User: A tryptophan sits on a helix of my target, a DUF2507 domain-containing protein from Jeotgalibaca, with a tyrosine and several acidic residues nearby. What does a nanobody need at this site?

Target: MSTNDREKLINSEHFPVIMIRDFLLNNILGQETDDILYWSGKQLARQFPLIHVNDLQESFRYCGFGTLSLHKEERHRDIYYLTGSVIETRLLKPDASFHLEAGFLAEQIDLTKGKPCEVQVKHPEQAITDTVQLIVNYE

Starting nanobody: EVKLVESGGGLVQPGGSLRLSCAASGSIKDFLIMGWYRQTPGKQRDLVADIRATSRTNYGDSVKGRFTISRDNTKNTVYLQMNSLKPEDTAVYYCYGRTFRRGEYWGQGTQVTVSS

Structure prediction before any mutation:
């Protein structure tokens, strides 16, 4: 992470959340960060279950996860985009984990649609700095 | 308390295939890691394969390309597809699981024998 990126991150309105999510938790959880956060996201969804899948976008906004949108529906998977100022800022830190959001999404889809799935987190291969993909894989 | 029960072991000729199953008595969504270890007499248990909560997989060097781990959350089951079996794969295979709170769980083991 460059010195300029660090200054942007520290000066952001999102820094209080980022300090906990992307610095403190990464440091405490270490090599298991992604797996623990994915599991924790599913537990969080079970505590705050949605009634309908159409509530996903509102729940992501309310939880501070960013703006969730359905990009594409495919036969065996759905592709969601996660965007917004919090995402743009968090992407300044290369090892920021979005697995909490992925686990939350996976469990909410299972709860609301009765369709077991797992969610894969994907950054674009190009220098796109404002979007995280959440790829829902149905089994 | 979760119990892990292996099945699918047996006798197979070299070059053959077997599929091991590990059924859990509870939800496998609670596991950070599930997988398989194997043990020959007089030796320590060796990692064969594991699958993480994120679905990332890890394989022992001697089985890469021949074995595939997978899981089915709706059946609370983890599978090990073993192809191109060699006599060296003869062992007792144990299902393994670990939860977040450092709970480690082991199955009773299933024998795999690769012999003519």
């Amino acid at each position: 992470m460059s010195t300029n990126d660090r200054e942007k991150l520290i000066n952001s309105e999102h820094f209080p959340v980022i300090m906990i999510r992307d610095f403190l938790l990464n440091n405490i959880l270490g090599q298991e960060t992604d797996d623990i956060l994915y599991w924790s996201g599913k537990q969080l969804a079970r505590q705050f279950p949605l009634i309908h899948v159409n509530d996903l976008q509102e729940s992501f906004r309310y939880c501070g996860f960013g703006t969730l949108s359905l990009h594409k529906e495919e036969r065996h998977r759905d592709i969601y985009y996660l965007t917004g100022s919090v995402i743009e800022t968090r992407l300044l830190k290369p090892d920021a984990s979005f697995h909490l959001e992925a686990g939350f999404l996976a469990e909410q889809i299972d709860l609301t649609k009765g369709k077991p799935c797992e969610v894969q987190v994907k950054h674009p291969e190009q220098a796109i700095t404002d979007t995280v993909q959440l790829i829902v894989n149905y089994e | 308390e979760v119990k892990l029960v292996e099945s699918g072991g047996g006798l197979v000729q070299p070059g053959g295939s077997l599929r091991l199953s590990c059924a859990a008595s509870g939800s496998i969504k609670d596991f950070l890691i599930m997988g398989w270890y194997r043990q020959t007499p007089g030796k320590q248990r060796d990692l064969v394969a594991d699958i993480r909560a994120t679905s990332r997989t890890n394989y022992g060097d001697s089985v890469k390309g021949r074995f595939t781990i997978s899981r089915d959350n709706t059946k609370n089951t983890v599978y090990l597809q073993m192809n191109s079996l060699k006599p060296e794969d003869t062992a007792v295979y144990y299902c393994y699981g670990r939860t977040f709170r450092r709970g480690e769980y082991w199955g009773q083991g299933t024998q795999v024998t690769v012999s003519s």

Model: The structures and binding effects here are all computed, and none is measured. Both chains are numbered sequentially, without an antibody scheme. The tryptophan is target W39, and binder L32 and F100 start out against it. Binder R52 and R98 form salt bridges with target D35 and E32, respectively.

User: What do the mutations L32I in CDR1 and A53I in CDR2 do?

Model: The modelled interface improves, making this candidate the incumbent, the design that further mutations build on. Binder A53 touches only target D35, whereas I53 also reaches Y38 and W39. Binder I32 keeps target W39 but loses D35 and I36, and binder D30 gains a hydrogen bond to W39. Filling space beside the aromatic rings plausibly helps, though neither mutation is tested alone.

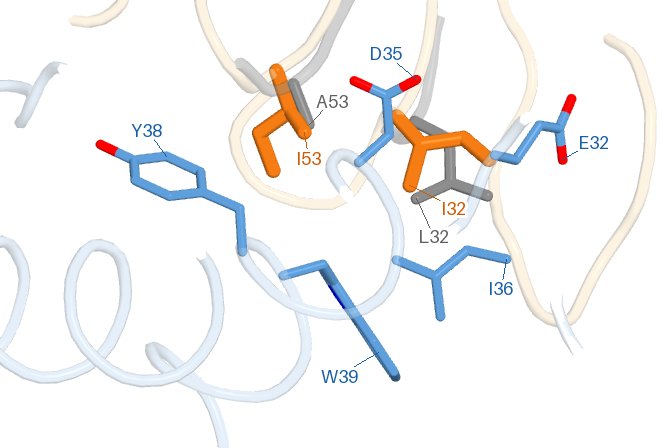
L32I and A53I near target E32, D35, I36, Y38 and W39, with old side chains gray, new ones orange and target residues blue. Only one of the repeated predictions is pictured each time, with dashes for its possible hydrogen bonds; the text follows the consensus of the predictions, so the two can differ.

User: And R98Y in CDR3?

Model: The modelled interface deteriorates sharply. Tyrosine cannot replace the salt bridge from binder R98 to target E32, and no reliable binding arrangement emerges. That charge pair probably matters, and the incumbent keeps it.

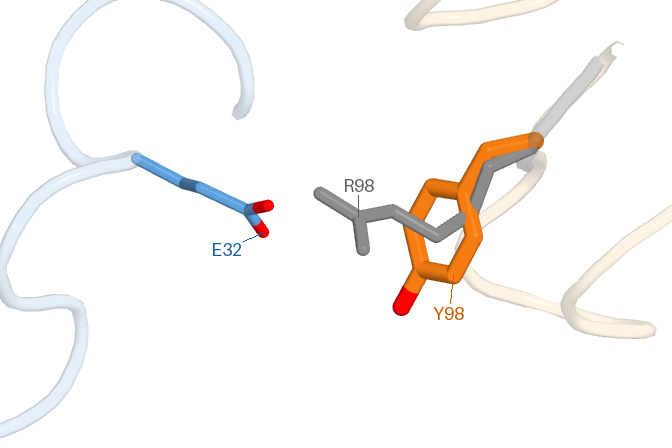
R98Y beside target E32, with the candidate overlaid on the earlier design's pose.

User: How about K29R in CDR1 with F100Y in CDR3?

Model: This pair improves the modelled interface, and both mutations carry forward. Binder position 29 trades a salt bridge with target D110 for a backbone hydrogen bond to W39, while remaining near the like-charged target R46. Binder Y100 stays on W39 without the old contact to target I36, and binder I32 now meets target E32, D35 and I36. Binder D30 loses its salt bridge to R46. The repacking may outweigh the lost charge pairs, but the credit cannot be divided.

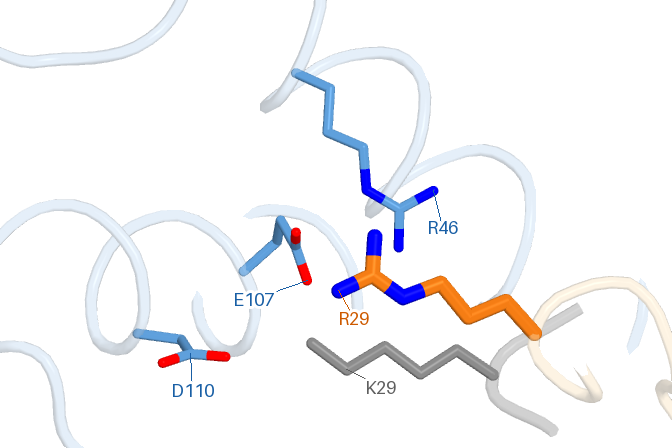
K29R with target R46, E107 and D110.

User: What happens with R56S in CDR2 plus R98Q?

Model: The modelled interface deteriorates, so the incumbent stands. Binder R56 only grazes target D35, and serine makes no lasting contact. Binder Q98 merely brushes target E32, where arginine packs and forms a salt bridge. Both replacements at 98 remove the positive charge, making that the likelier cause.

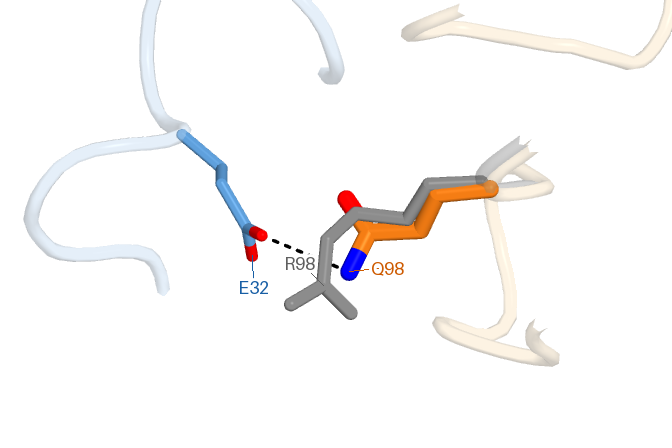
R98Q with target E32.

User: What about D30E in CDR1 with Y100H?

Model: There is a large deterioration in the modelled interface. In the incumbent, binder D30 hydrogen-bonds to target W39 and Y100 rests against it. A longer acid and a smaller, more polar ring might disturb that fit, but the candidate's placement is too uncertain to tell.

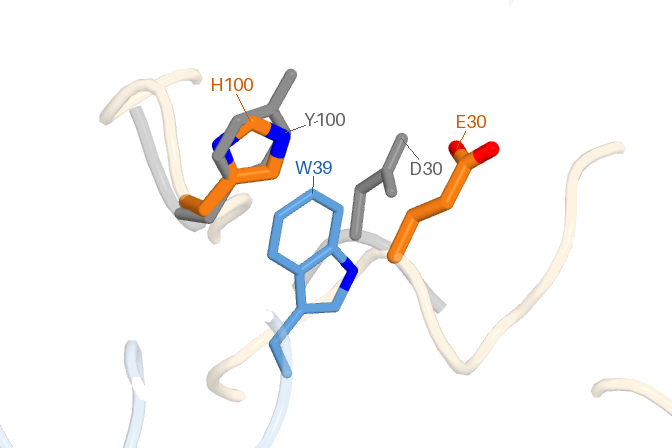
Y100H and D30E around target W39.

User: And I53K with Y100M?

Model: The modelled interface deteriorates badly, with no dependable pose. Lysine puts a charge where binder I53 lies against target D35, Y38 and W39, and methionine removes a ring from beside W39. Either could be responsible.

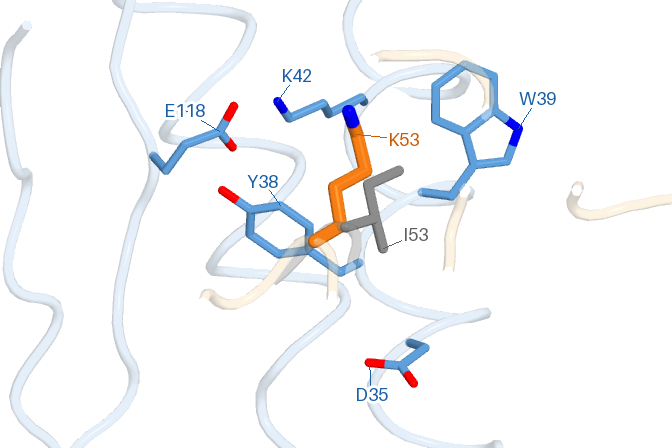
I53K among target D35, Y38, W39, K42 and E118.

User: How does I53M with Y100F fare?

Model: Here too the modelled interface deteriorates greatly, and the binder cannot be placed with confidence. Binder F100 sits against target W39 in earlier designs, so suspicion leans toward flexible methionine replacing branched isoleucine at 53. That remains an inference.

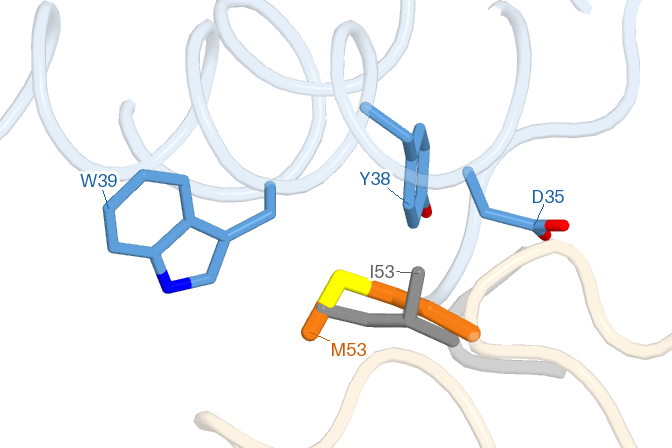
I53M with target D35, Y38 and W39.

User: What does G103V in CDR3 do?

Model: It improves the modelled interface greatly, and this candidate becomes the incumbent. Neither glycine nor valine steadily touches the target, and binder R29 loses its backbone hydrogen bond to target W39, so the contacts do not explain the gain. Valine may restrict the loop to a useful shape.

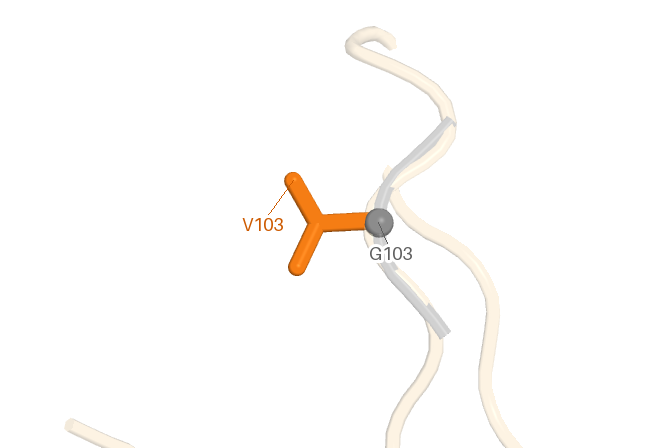
G103V, with no target residue close enough to be drawn.

User: What about R52M and S55F, both in CDR2?

Model: Together they make the modelled interface deteriorate steeply. Binder M52 still touches target D35 but cannot form the salt bridge, while F55 lies against target E118, which serine hardly reaches. Binder T54 also loses target H99, and binder R102 loses its hydrogen bond to the backbone of target L29. The added packing seems a poor exchange for these interactions.

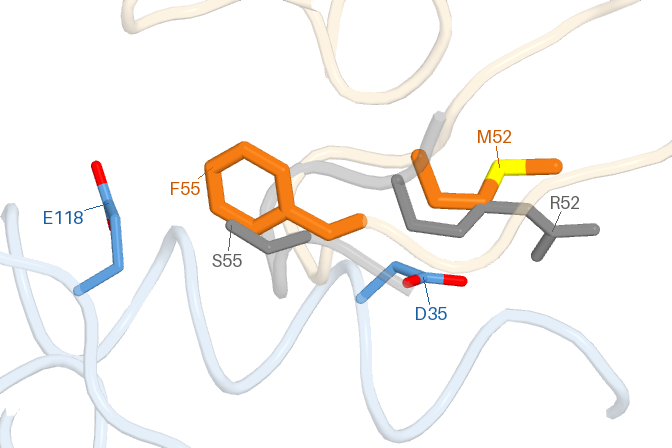
R52M and S55F with target D35 and E118.

User: And D30Y with Y100E?

Model: The modelled interface deteriorates, leaving the incumbent in place. Binder Y30 gives up the hydrogen bond to target W39 and finds no stable partner. Binder E100 still touches W39, though an acid probably suits that ring less well than tyrosine does. Binder R29 also comes near the like-charged target K42.

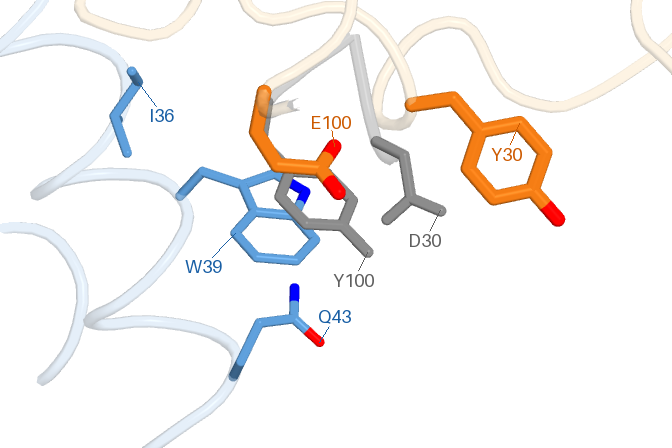
Y100E and D30Y with target I36, W39 and Q43.

User: What does I53V do alone?

Model: With valine, the modelled interface deteriorates. Binder V53 keeps target D35 and Y38 but, one carbon smaller, misses W39. The contacts from binder T54 to target H99 and from framework N73 to target E118 also disappear. This single mutation suggests that isoleucine's reach matters, and I53 stays.

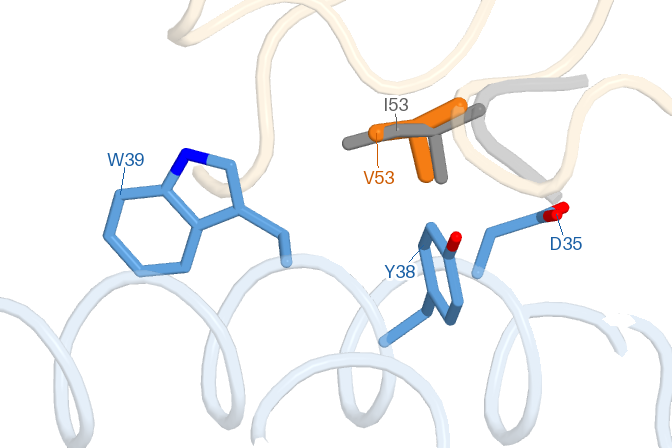
I53V with target D35, Y38 and W39.

User: How about T54E in CDR2 with R102K in CDR3?

Model: A large deterioration of the modelled interface follows. Binder E54 keeps target Y38 and gains a backbone hydrogen bond with Q120, but leaves H99 and brings negative charge near D35. Binder K102 retains the hydrogen bond to target L29, yet touches E32 without arginine's salt bridge. Both changes plausibly worsen the charge match.

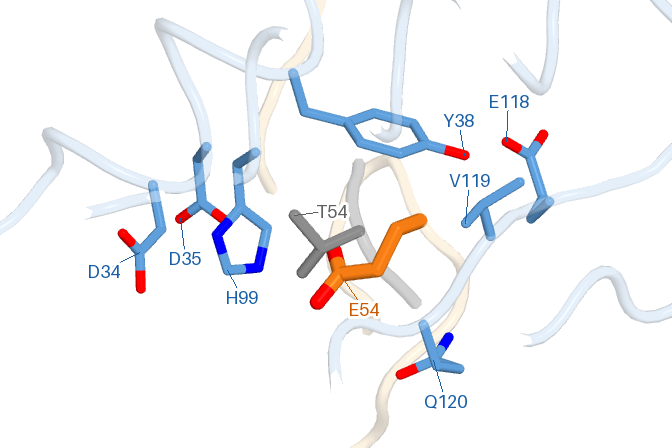
T54E among target D34, D35, Y38, H99, E118, V119 and Q120.

User: And I53Y with S55T?

Model: The modelled interface deteriorates severely, and no trustworthy pose remains. Tyrosine may be too bulky for the space binder I53 fills against target D35, Y38 and W39. Binder S55 only skims target E118, but its mutation could contribute too.

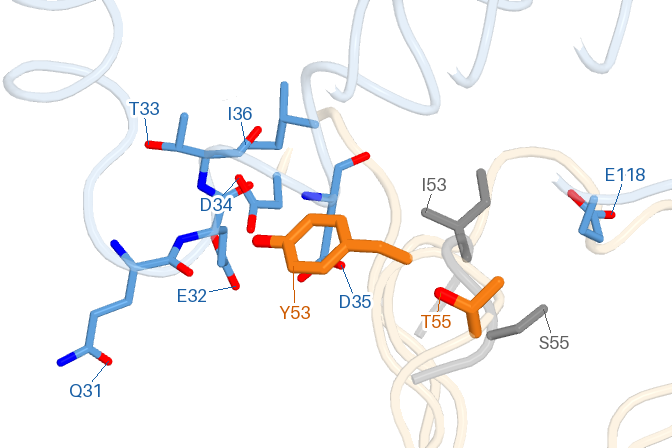
I53Y and S55T overlaid on the earlier design's pose, with target Q31 through I36 and E118.

User: What comes of R29W with Y100W?

Model: This candidate's modelled interface deteriorates by a wide margin. Binder W29 makes a backbone hydrogen bond to target W39, shedding both the like-charge encounter and the packing with target R46. Binder W100 still lies on W39. Larger rings may fit poorly, but the contacts give no clear cause.

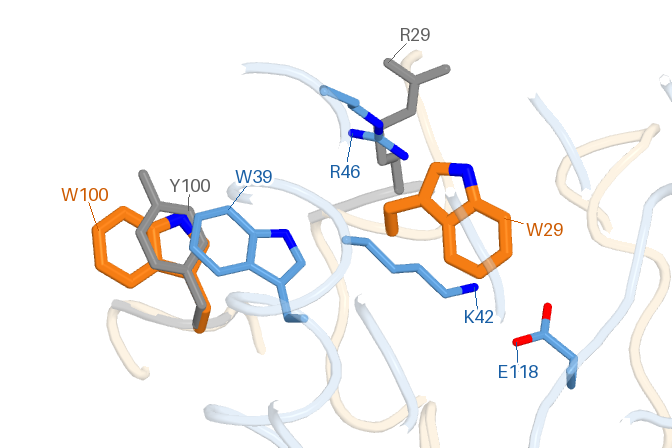
R29W and Y100W with target W39, K42, R46 and E118.

User: And R52H with T54Q?

Model: The modelled interface deteriorates heavily. Binder H52 replaces the salt bridge to target D35 with a hydrogen bond. Binder Q54 keeps target Y38 and hydrogen-bonds to H99 and the V119 backbone, while binder N73 loses target E118. As with R52M, losing the charge pair is a plausible cause, though neither candidate isolates it.

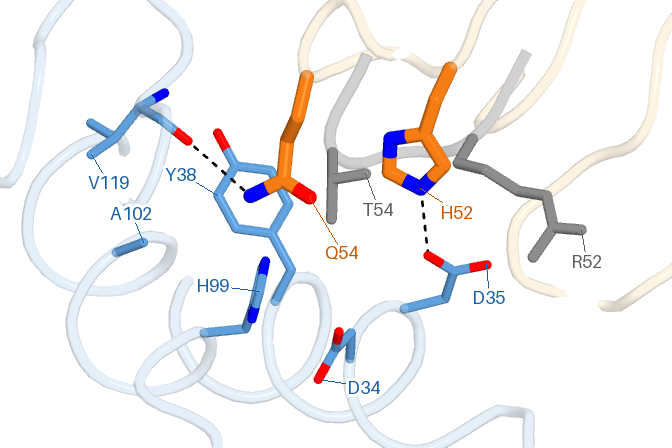
T54Q and R52H with target D34, D35, Y38, H99, A102 and V119.

User: Which design comes out best, and what does this target want?

Model: The best is the incumbent carrying K29R, L32I, A53I, F100Y and G103V. Its modelled interface is confidently placed and greatly improved over the start.

Its sequence: EVKLVESGGGLVQPGGSLRLSCAASGSIRDFIIMGWYRQTPGKQRDLVADIRITSRTNYGDSVKGRFTISRDNTKNTVYLQMNSLKPEDTAVYYCYGRTYRRVEYWGQGTQVTVSS

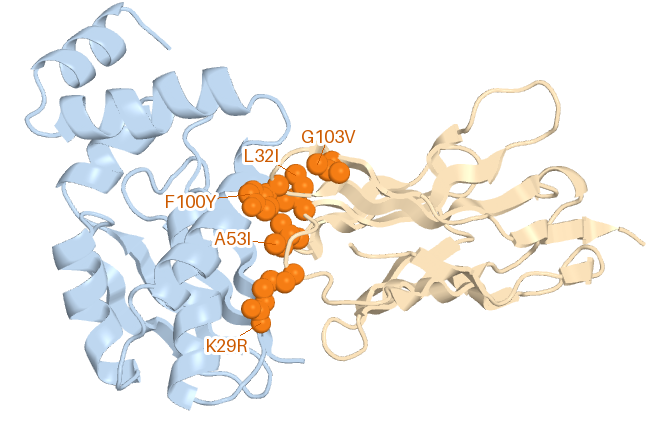
The whole final complex, with the target pale blue, the binder pale orange and side chains that differ from the start as orange spheres.

The predictions favor close packing around target Y38 and W39. On the binder, that means isoleucine at 53 to reach both rings, tyrosine or phenylalanine at 100 against W39, and D30 to hydrogen-bond with it. Binder I32 covers target E32, D35 and I36, while compact T54 meets Y38 and H99.

They also favor arginines facing the target's acids, with binder R52 on D35 and both R98 and R102 on E32. Valine is preferred to glycine at binder 103, despite making no steady contact.

The clearest things to avoid in these predictions are replacing binder R98 and shortening I53. Paired mutations also argue, less directly, against replacing R52 or R102, putting an acid beside target D35, or placing a charged, flexible or bulky side chain at binder 53.